# A nanobody against a ribonuclease P protein

The target, the ribonuclease P protein component of a Latescibacteria bacterium: MEKLTSRELSPLFEKGRRKRGKVLDLYWMPSDSFKVAVLLTRKVKGSVVRSKTRRRVKEALRLLLPEVKRGCHIAVVVRNGDKDYWELLRELKDLLRSVGLLCGRRYGA

The starting nanobody: QVQLVETGGGSVQAGDSLTLSCAASERISSSDPVGWYRQVPGKEREPVAALAGSSGSTNYADSVEGRFTISRDNAKNTMYLRMSSLKPEDTAVYYCAALVEESSGASILYWGQGTQVTVSS

Here is the predicted structure of the unmutated complex.
Amino acid sequence: MEKLTSRELSPLFEKGRRKRGKVLDLYWMPSDSFKVAVLLTRKVKGSVVRSKTRRRVKEALRLLLPEVKRGCHIAVVVRNGDKDYWELLRELKDLLRSVGLLCGRRYGA
Amino acid sequence: QVQLVETGGGSVQAGDSLTLSCAASERISSSDPVGWYRQVPGKEREPVAALAGSSGSTNYADSVEGRFTISRDNAKNTMYLRMSSLKPEDTAVYYCAALVEESSGASILYWGQGTQVTVSS
């Protein structure tokens, strides 16, 4: 999983598209490369909770990553920690689907 | 409404192997992620393994990587967790999970009632 640098994050947050979920925000924009970041807001308190939350969201994203369309930069920003892995996976998948970033499942087929 | 039913739990000795099965009452698309988590009473539930639908990508908890293998048999509508080199620390109730995507694109998370795995020294 190739990570965004600080210099790449600024334009993503300033000019990128944004979709807000229940506990995650998804930011994304077109790019010549495919890079991702997982960040936590200051609302997620405590070093243990922050470390566990970051790891869970990174693992959920890693699971989905082969199905994510290329040619974009993506940041997943976590606003609320201490959430179950499967709930985070559900939200992340639904966010990616809703903005058209997942490669094709054929509905109705 | 999908029901998930875990089987295959039991009591074993450290170093033994066990395979858990999870049967779904309705067909789950090969595109839907499936997985396992476990819980020791009084502690938070812990993710164990996940399998992406389309890509076949897997994730494992650090504590089980190299020892556990998740798989699915789409024809039997069943998923599995093969557990080898079991340790007393693996003692827990194991639950399977499926993240089923609806035609709207929204997903529903189902999980079962659990099966006990006990590993003695």

The site was largely helical, with the target's L63, W86 and L89 offering hydrophobic surface among charged residues such as E67, K93, D94 and R97. All three of the nanobody's CDR loops and some of its framework reached this surface. Substitutions always refer to the binder, and numbering runs sequentially along each chain, without an antibody scheme. Every structure and outcome here was predicted by computer, and none was measured.

## CDR3 and the charged patch

We began with S54A/E101Y/S107P. The binder's S54 had made a backbone hydrogen bond to the target's E67, its S107 had bonded to D94, and its E101 had formed salt bridges with K93, R97 and R105. The modelled interaction became far weaker, and no reliable pose emerged. Tyrosine lacks glutamate's charge, and proline has neither a hydroxyl nor a backbone NH, so CDR3 may have lost two polar anchors together.

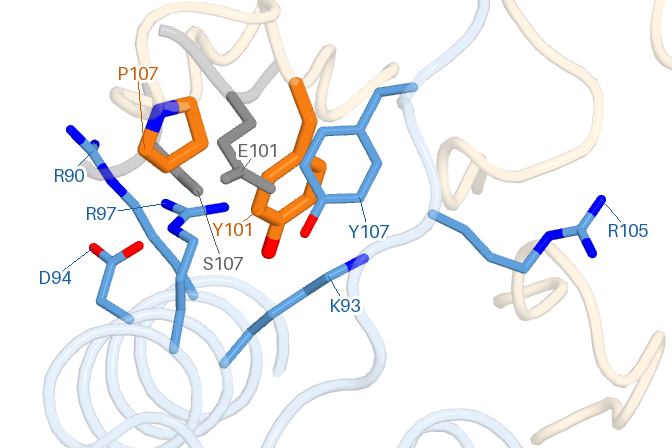
E101Y and S107P beside the target's K93, D94, R97 and R105, with old side chains gray, new ones orange and target residues blue. Dashes in these pictures mark polar contacts in a single prediction; some don't hold up in repeat predictions, and the text doesn't count them.

## The surface around W86 and L63

Back on the starting sequence came N59D/A97V/L99F. N59 had hydrogen-bonded to the backbone of the target's E59, while A97 lay against its W86 and L99 against L89 and R90. The modelled interaction weakened sharply, leaving the binder's position uncertain. An acid near the target's E59 could have been repelled, or the larger side chains could have crowded the helix.

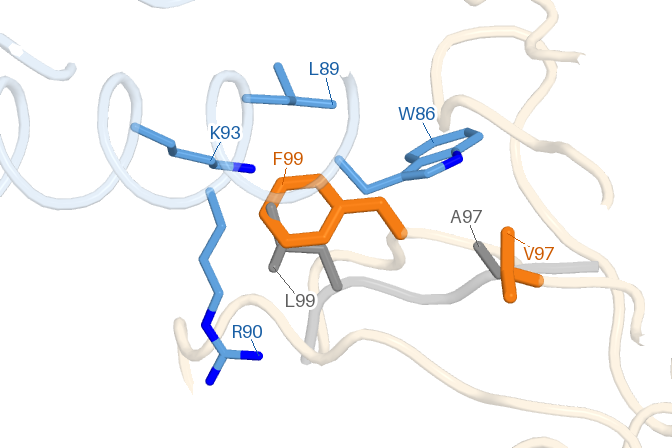
L99F and A97V near the target's W86, L89 and R90.

In D32L/S55N, CDR1's D32 had been paired with the target's R105, and CDR2's S55 had rested on P66 and E67. The result was a much weaker modelled interaction. Without a trustworthy pose, the lost charge and the larger amide could not be told apart as causes.

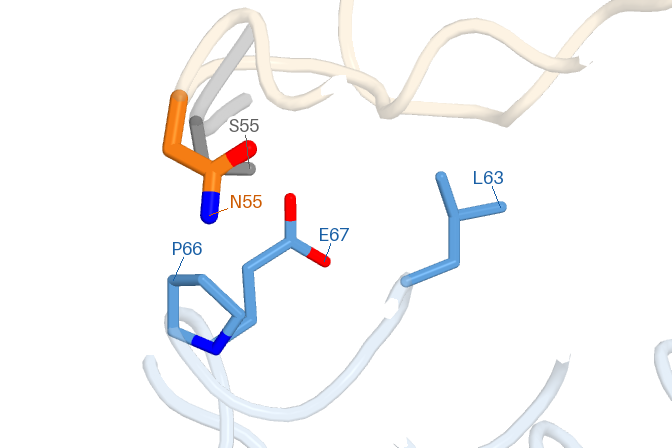
S55N laid onto the earlier pose, with the target's L63, P66 and E67.

D32E/A97L changed the same aspartate, along with the alanine against the target's W86. The modelled interaction fell a long way. The binder's L97 still touched W86, but its E32 found no lasting partner, and its R45 and E101 lost salt bridges to D84 and K93. The bulkier leucine may have shifted how the binder sat.

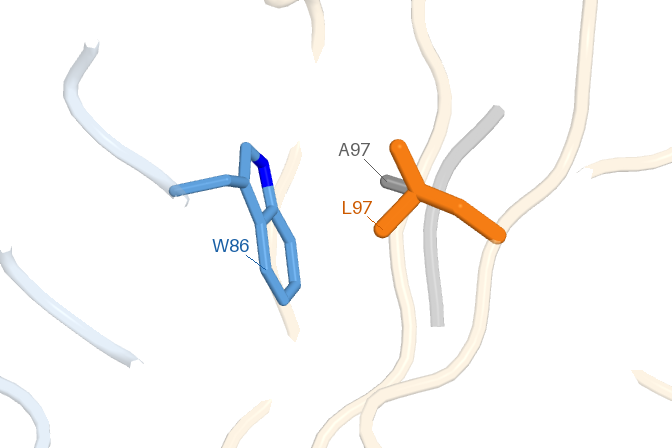
A97L against the target's W86.

Next was P33N/S103R/A106L. P33 had leaned on the target's K93, while S103 and A106 only grazed its Y107 and D94. The modelled interaction got weaker. The binder's N33 hydrogen-bonded to K93, but R103 held no steady contact and L106 stayed marginal. CDR2's backbone bonds to the target's E67 and the binder E101's bridge to K93 disappeared, perhaps outweighing the gains.

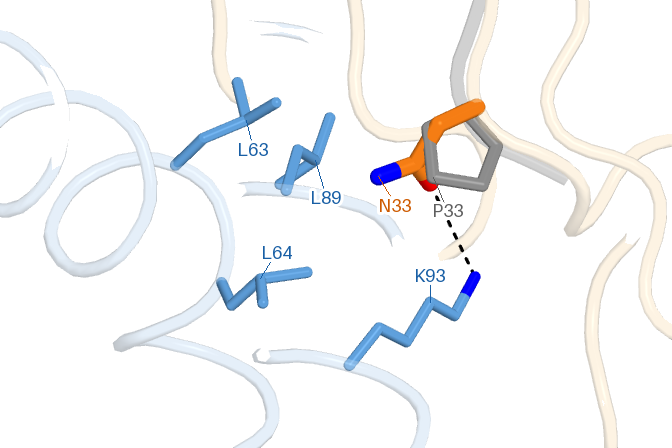
P33N among the target's L63, L64, L89 and K93.

G35T/G53K/A97Y enlarged three small residues: G35 had brushed the target's W86, G53 had brushed E67, and A97 had packed on W86. This design's modelled interaction was far weaker, with no dependable pose. Crowding at the tryptophan was plausible, as was backbone strain from replacing two glycines.

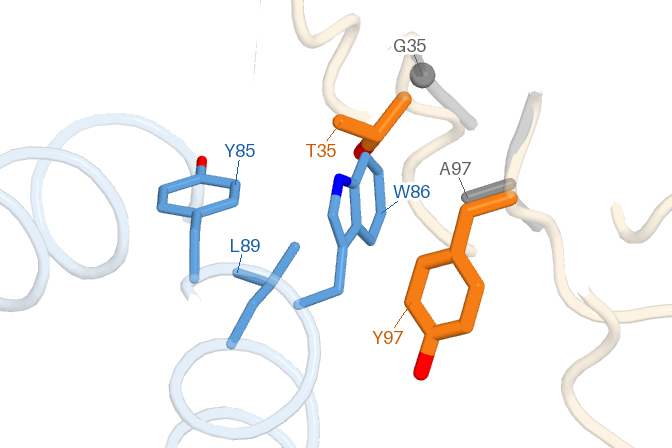
A97Y and G35T laid onto the earlier pose, near the target's Y85, W86 and L89.

## The edge at R105 and Y107

With V34Y/E101L/S103M, the binder gave up E101, the partner of three basic target residues, plus V34 and S103, which had barely reached the target's W86 and Y107. The modelled interaction dropped steeply, and the binder could not be placed with confidence. Leucine cannot form salt bridges, which probably contributed, though the other substitutions may have too.

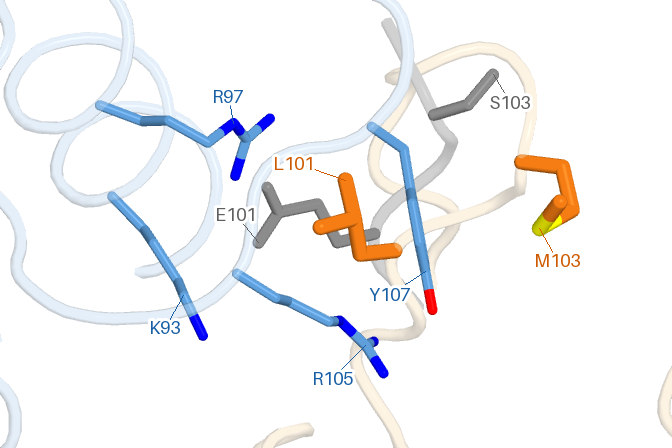
E101L and S103M near the target's K93, R97, R105 and Y107.

S29Q/A50M/E101Y replaced that glutamate along with S29, at the fringe of the target's R105, and A50, which sat against L63 and W86. Again the modelled interaction was much weaker and the pose unresolved. The missing charge was one suspect, and a long methionine in an alanine's space was another.

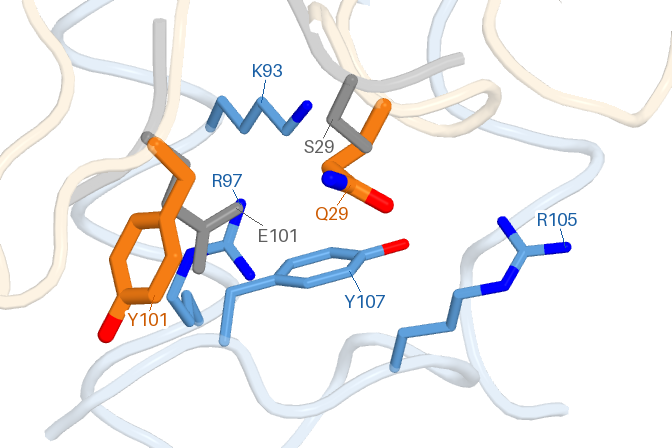
E101Y and S29Q near the target's K93, R97, R105 and Y107.

## CDR2 and the hydrophobic surface

L51Y/T58K altered two CDR2 residues that had scarcely touched the target's L63. The modelled interaction stayed about the same, and the starting design was kept. Y51 remained peripheral, and K58 bonded to the target's R62 through its backbone, which needs no particular side chain. Both positions seemed tolerant, and the loss of the binder R45's bridge to D84 carried no evident net cost.

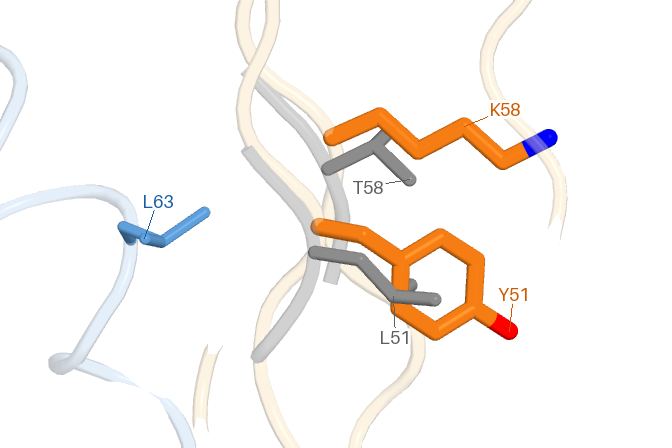
T58K and L51Y beside the target's L63.

S103W/L109F put aromatic rings where S103 had skimmed the target's Y107 and L109 had packed on its W86. The modelled interaction hardly moved, so neither was retained. The binder's W103 now lay against Y107, F109 kept the W86 contact, and framework E44 gained a salt bridge to the target's R56. The contacts did not explain why these additions brought no benefit.

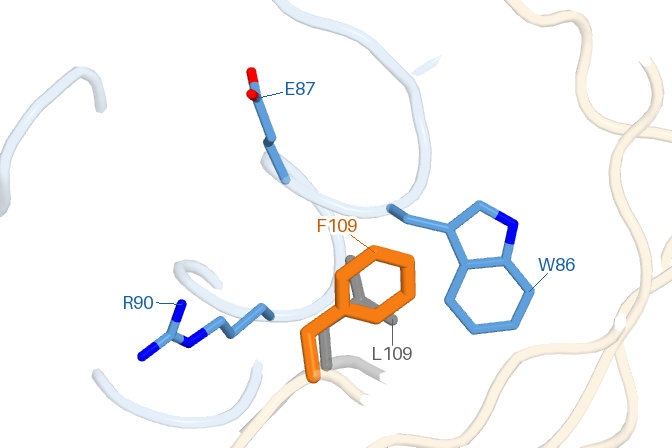
L109F beside the target's W86, E87 and R90.

Then came P33I/S57V. The proline had rested on the target's K93, and the serine had only just reached L63 and P66. The modelled interaction grew stronger, making this the best design so far, and both substitutions were carried forward. I33 packed on the target's L63, W86 and L89, and V57 on L63 and P66. Covering nonpolar surface with branched hydrocarbon side chains was the likely benefit, though their shares could not be separated. The binder's S31 also gained a hydrogen bond to R105, and its S54 traded a backbone bond to E67 for a side-chain one.

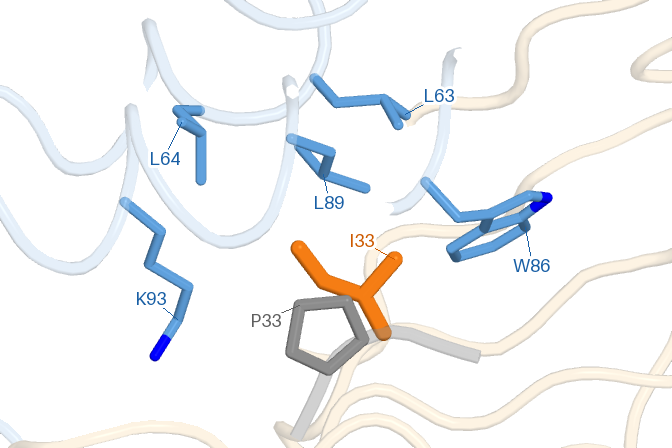
P33I among the target's L63, L64, W86, L89 and K93.

On that background, I33Q/E101P replaced the isoleucine on the target's hydrophobic surface and the glutamate bridging K93, R97 and R105. The modelled interaction became much weaker. The binder's Q33 touched L63 and L64 and bonded to K93 but left W86 and L89, while P101 barely met K93 and R97. Hydrophobic cover and charge pairing had both been reduced, and either could account for the drop.

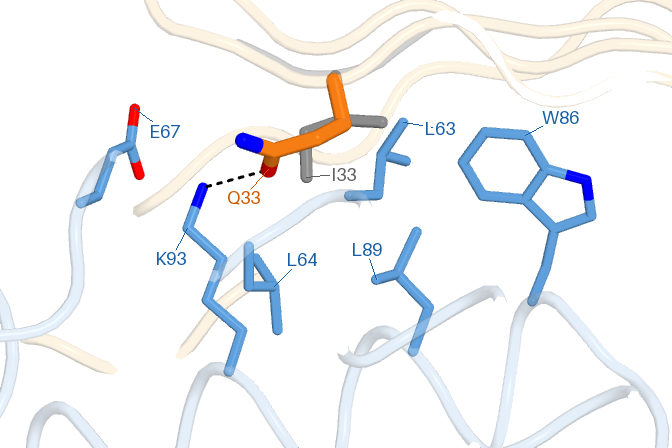
I33Q with the target's L63, L64, W86, L89 and K93.

## The helix face at K93 and D94

S31D/S55F/S107E changed three serines of the best design so far. S31 had bonded to the target's R105, S55 had touched P66, and S107 had bonded to K93 and D94. A far weaker modelled interaction followed. D31 merely packed on R105, and F55 stayed on P66. The binder's E107 formed salt bridges with K93 and R97 but sat near the like-charged D94, while its E101 lost K93. The new bridges may not have repaid the lost hydrogen bonds, including those from CDR2 to the target's E67 and R62.

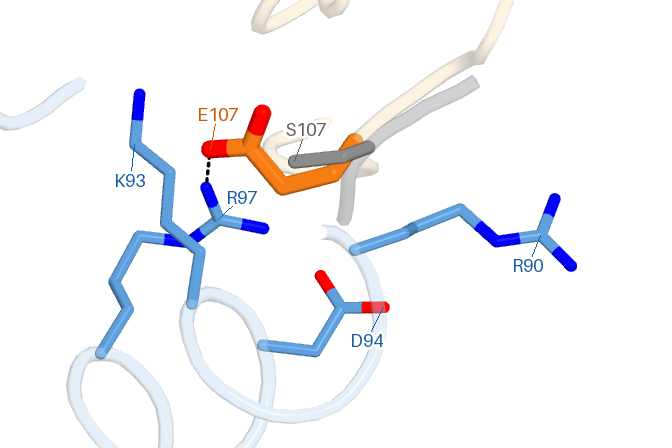
S107E among the target's R90, K93, D94 and R97.

In S31T/S54I/S107T, the serines at 31 and 107 changed again, together with S54, which had hydrogen-bonded to the target's E67. The modelled interaction weakened. The binder's T107 kept its bonds to D94 but not K93, I54 could only lie against E67, and both T31 and D32 were left without bonds to R105. The loss of several polar links was the likely cost.

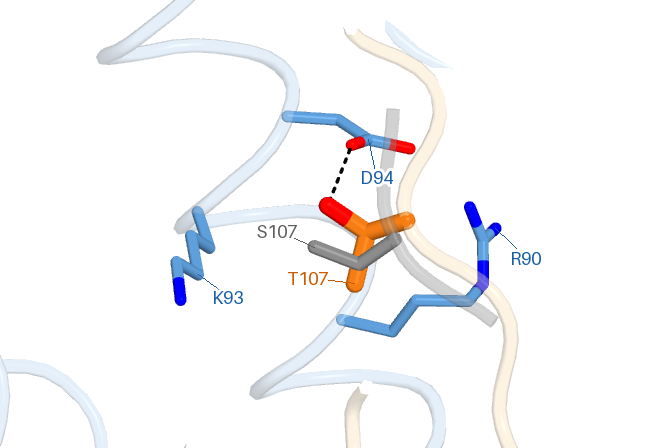
S107T with the target's R90, K93 and D94.

S31T/E101L/S107Y replaced the binder's partners for the target's R105, K93, R97 and D94. Here too the modelled interaction came out weaker than that of the best design so far. T31 kept the R105 bond this time, and L101 packed on the target's R97 and Y107. The binder's new tyrosine lay along K93, D94 and R97, hydrogen-bonding only through its backbone. Packing apparently could not replace salt bridges and side-chain hydrogen bonds on this charged face.

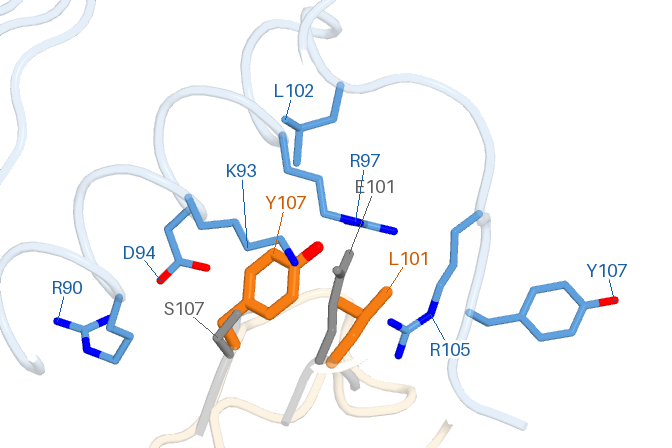
S107Y and E101L near the target's K93, D94, R97, R105 and Y107.

## Around L63, E67 and W86

A50D/A97M changed two alanines, both against the target's W86, with A50 also touching L63. The modelled interaction weakened greatly, and no convincing pose remained. Burying an aspartate against nonpolar residues is usually costly, and methionine, like every larger residue tried at binder position 97, may have lacked room.

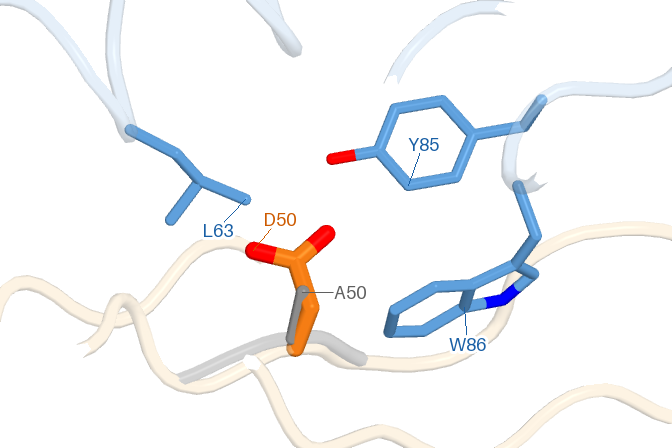
A50D laid onto the earlier pose, with the target's L63, Y85 and W86.

For A52N/E102Q/A106R, A52 had packed on the target's L63, while E102 and A106 had barely met its Y107 and D94. The modelled interaction strengthened, and all three substitutions passed into the best design so far. N52 kept the packing and added hydrogen bonds to the target's L63 backbone and E67. Q102 had no stable contact and R106 remained marginal, so the asparagine was the likeliest contributor, though it was not tested alone. The binder's D32 lost its bridge to R105, suggesting that pair was dispensable.

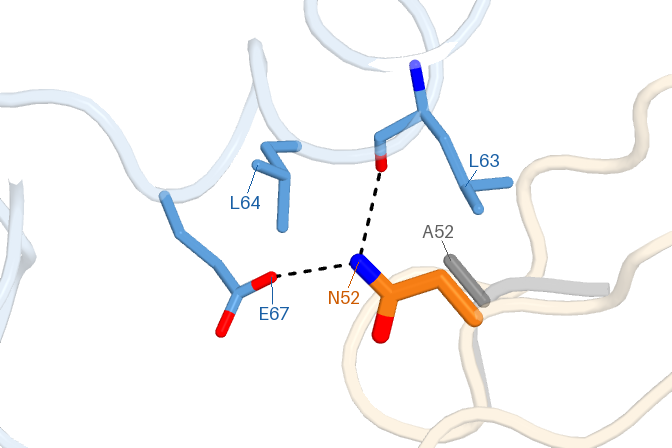
A52N beside the target's L63, L64 and E67.

N52V/L99V/S107D replaced that asparagine, the leucine on the target's L89 and R90, and the serine bonded to K93 and D94. The modelled interaction was essentially unchanged, and the substitutions were not kept. V52 packed on the target's L63 and E67 without hydrogen bonds, and V99 touched W86 and R90. The binder's D107 bridged to K93 and R97 despite the nearby D94, while its E101 lost K93. Gains and losses may have cancelled.

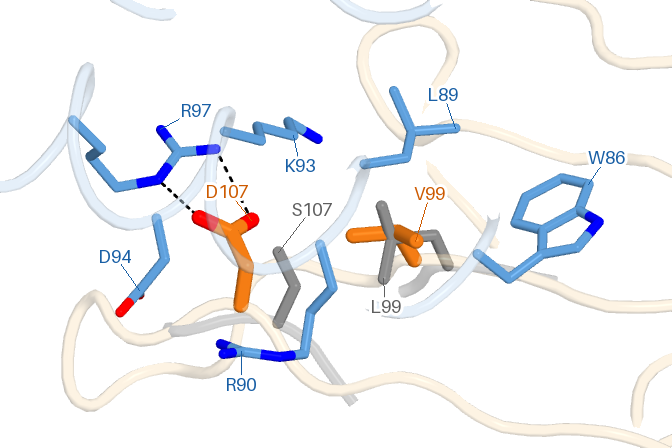
S107D and L99V near the target's W86, R90, K93, D94 and R97.

## What this target wants

The best design overall carried P33I/A52N/S57V/E102Q/A106R, with a confidently predicted interface and a modelled interaction far stronger than at the start.

Its sequence: QVQLVETGGGSVQAGDSLTLSCAASERISSSDIVGWYRQVPGKEREPVAALNGSSGVTNYADSVEGRFTISRDNAKNTMYLRMSSLKPEDTAVYYCAALVEQSSGRSILYWGQGTQVTVSS

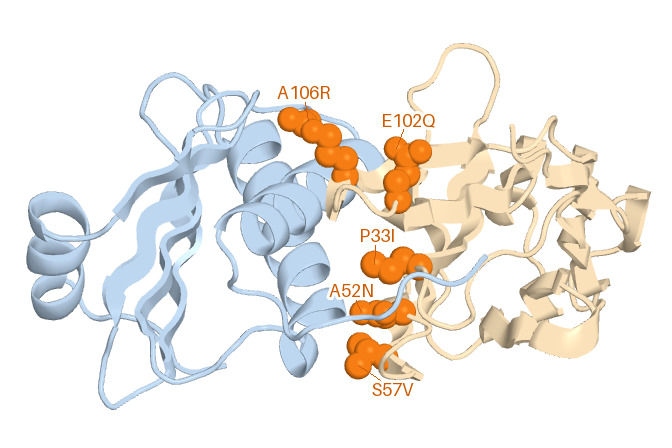
The whole final complex, with the target pale blue, the binder pale orange and side chains that differ from the start as orange spheres.

The predictions favored hydrophobic cover of the target's L63, P66, W86 and L89, supplied by isoleucine at binder position 33 and valine at 57. Designs with an amide at 33 fared worse. Alanine appeared to suit positions 50 and 97, against the target's W86, since every design that enlarged either had a far weaker modelled interaction, although always alongside other substitutions.

Around that core, the predictions favored polar partners: the binder's N52 and S54 for the target's E67, its N59 for E59 and R62, its E101 for K93 and R97, and its S107 for K93 and D94. Valine at 52 and aspartate at 107 were tolerated in one combination, whereas every design that removed the charge at 101 lost ground. The things to avoid, by these predictions, were bulk in place of the two alanines, an uncharged residue at 101, and added contacts that came at the expense of existing hydrogen bonds and salt bridges.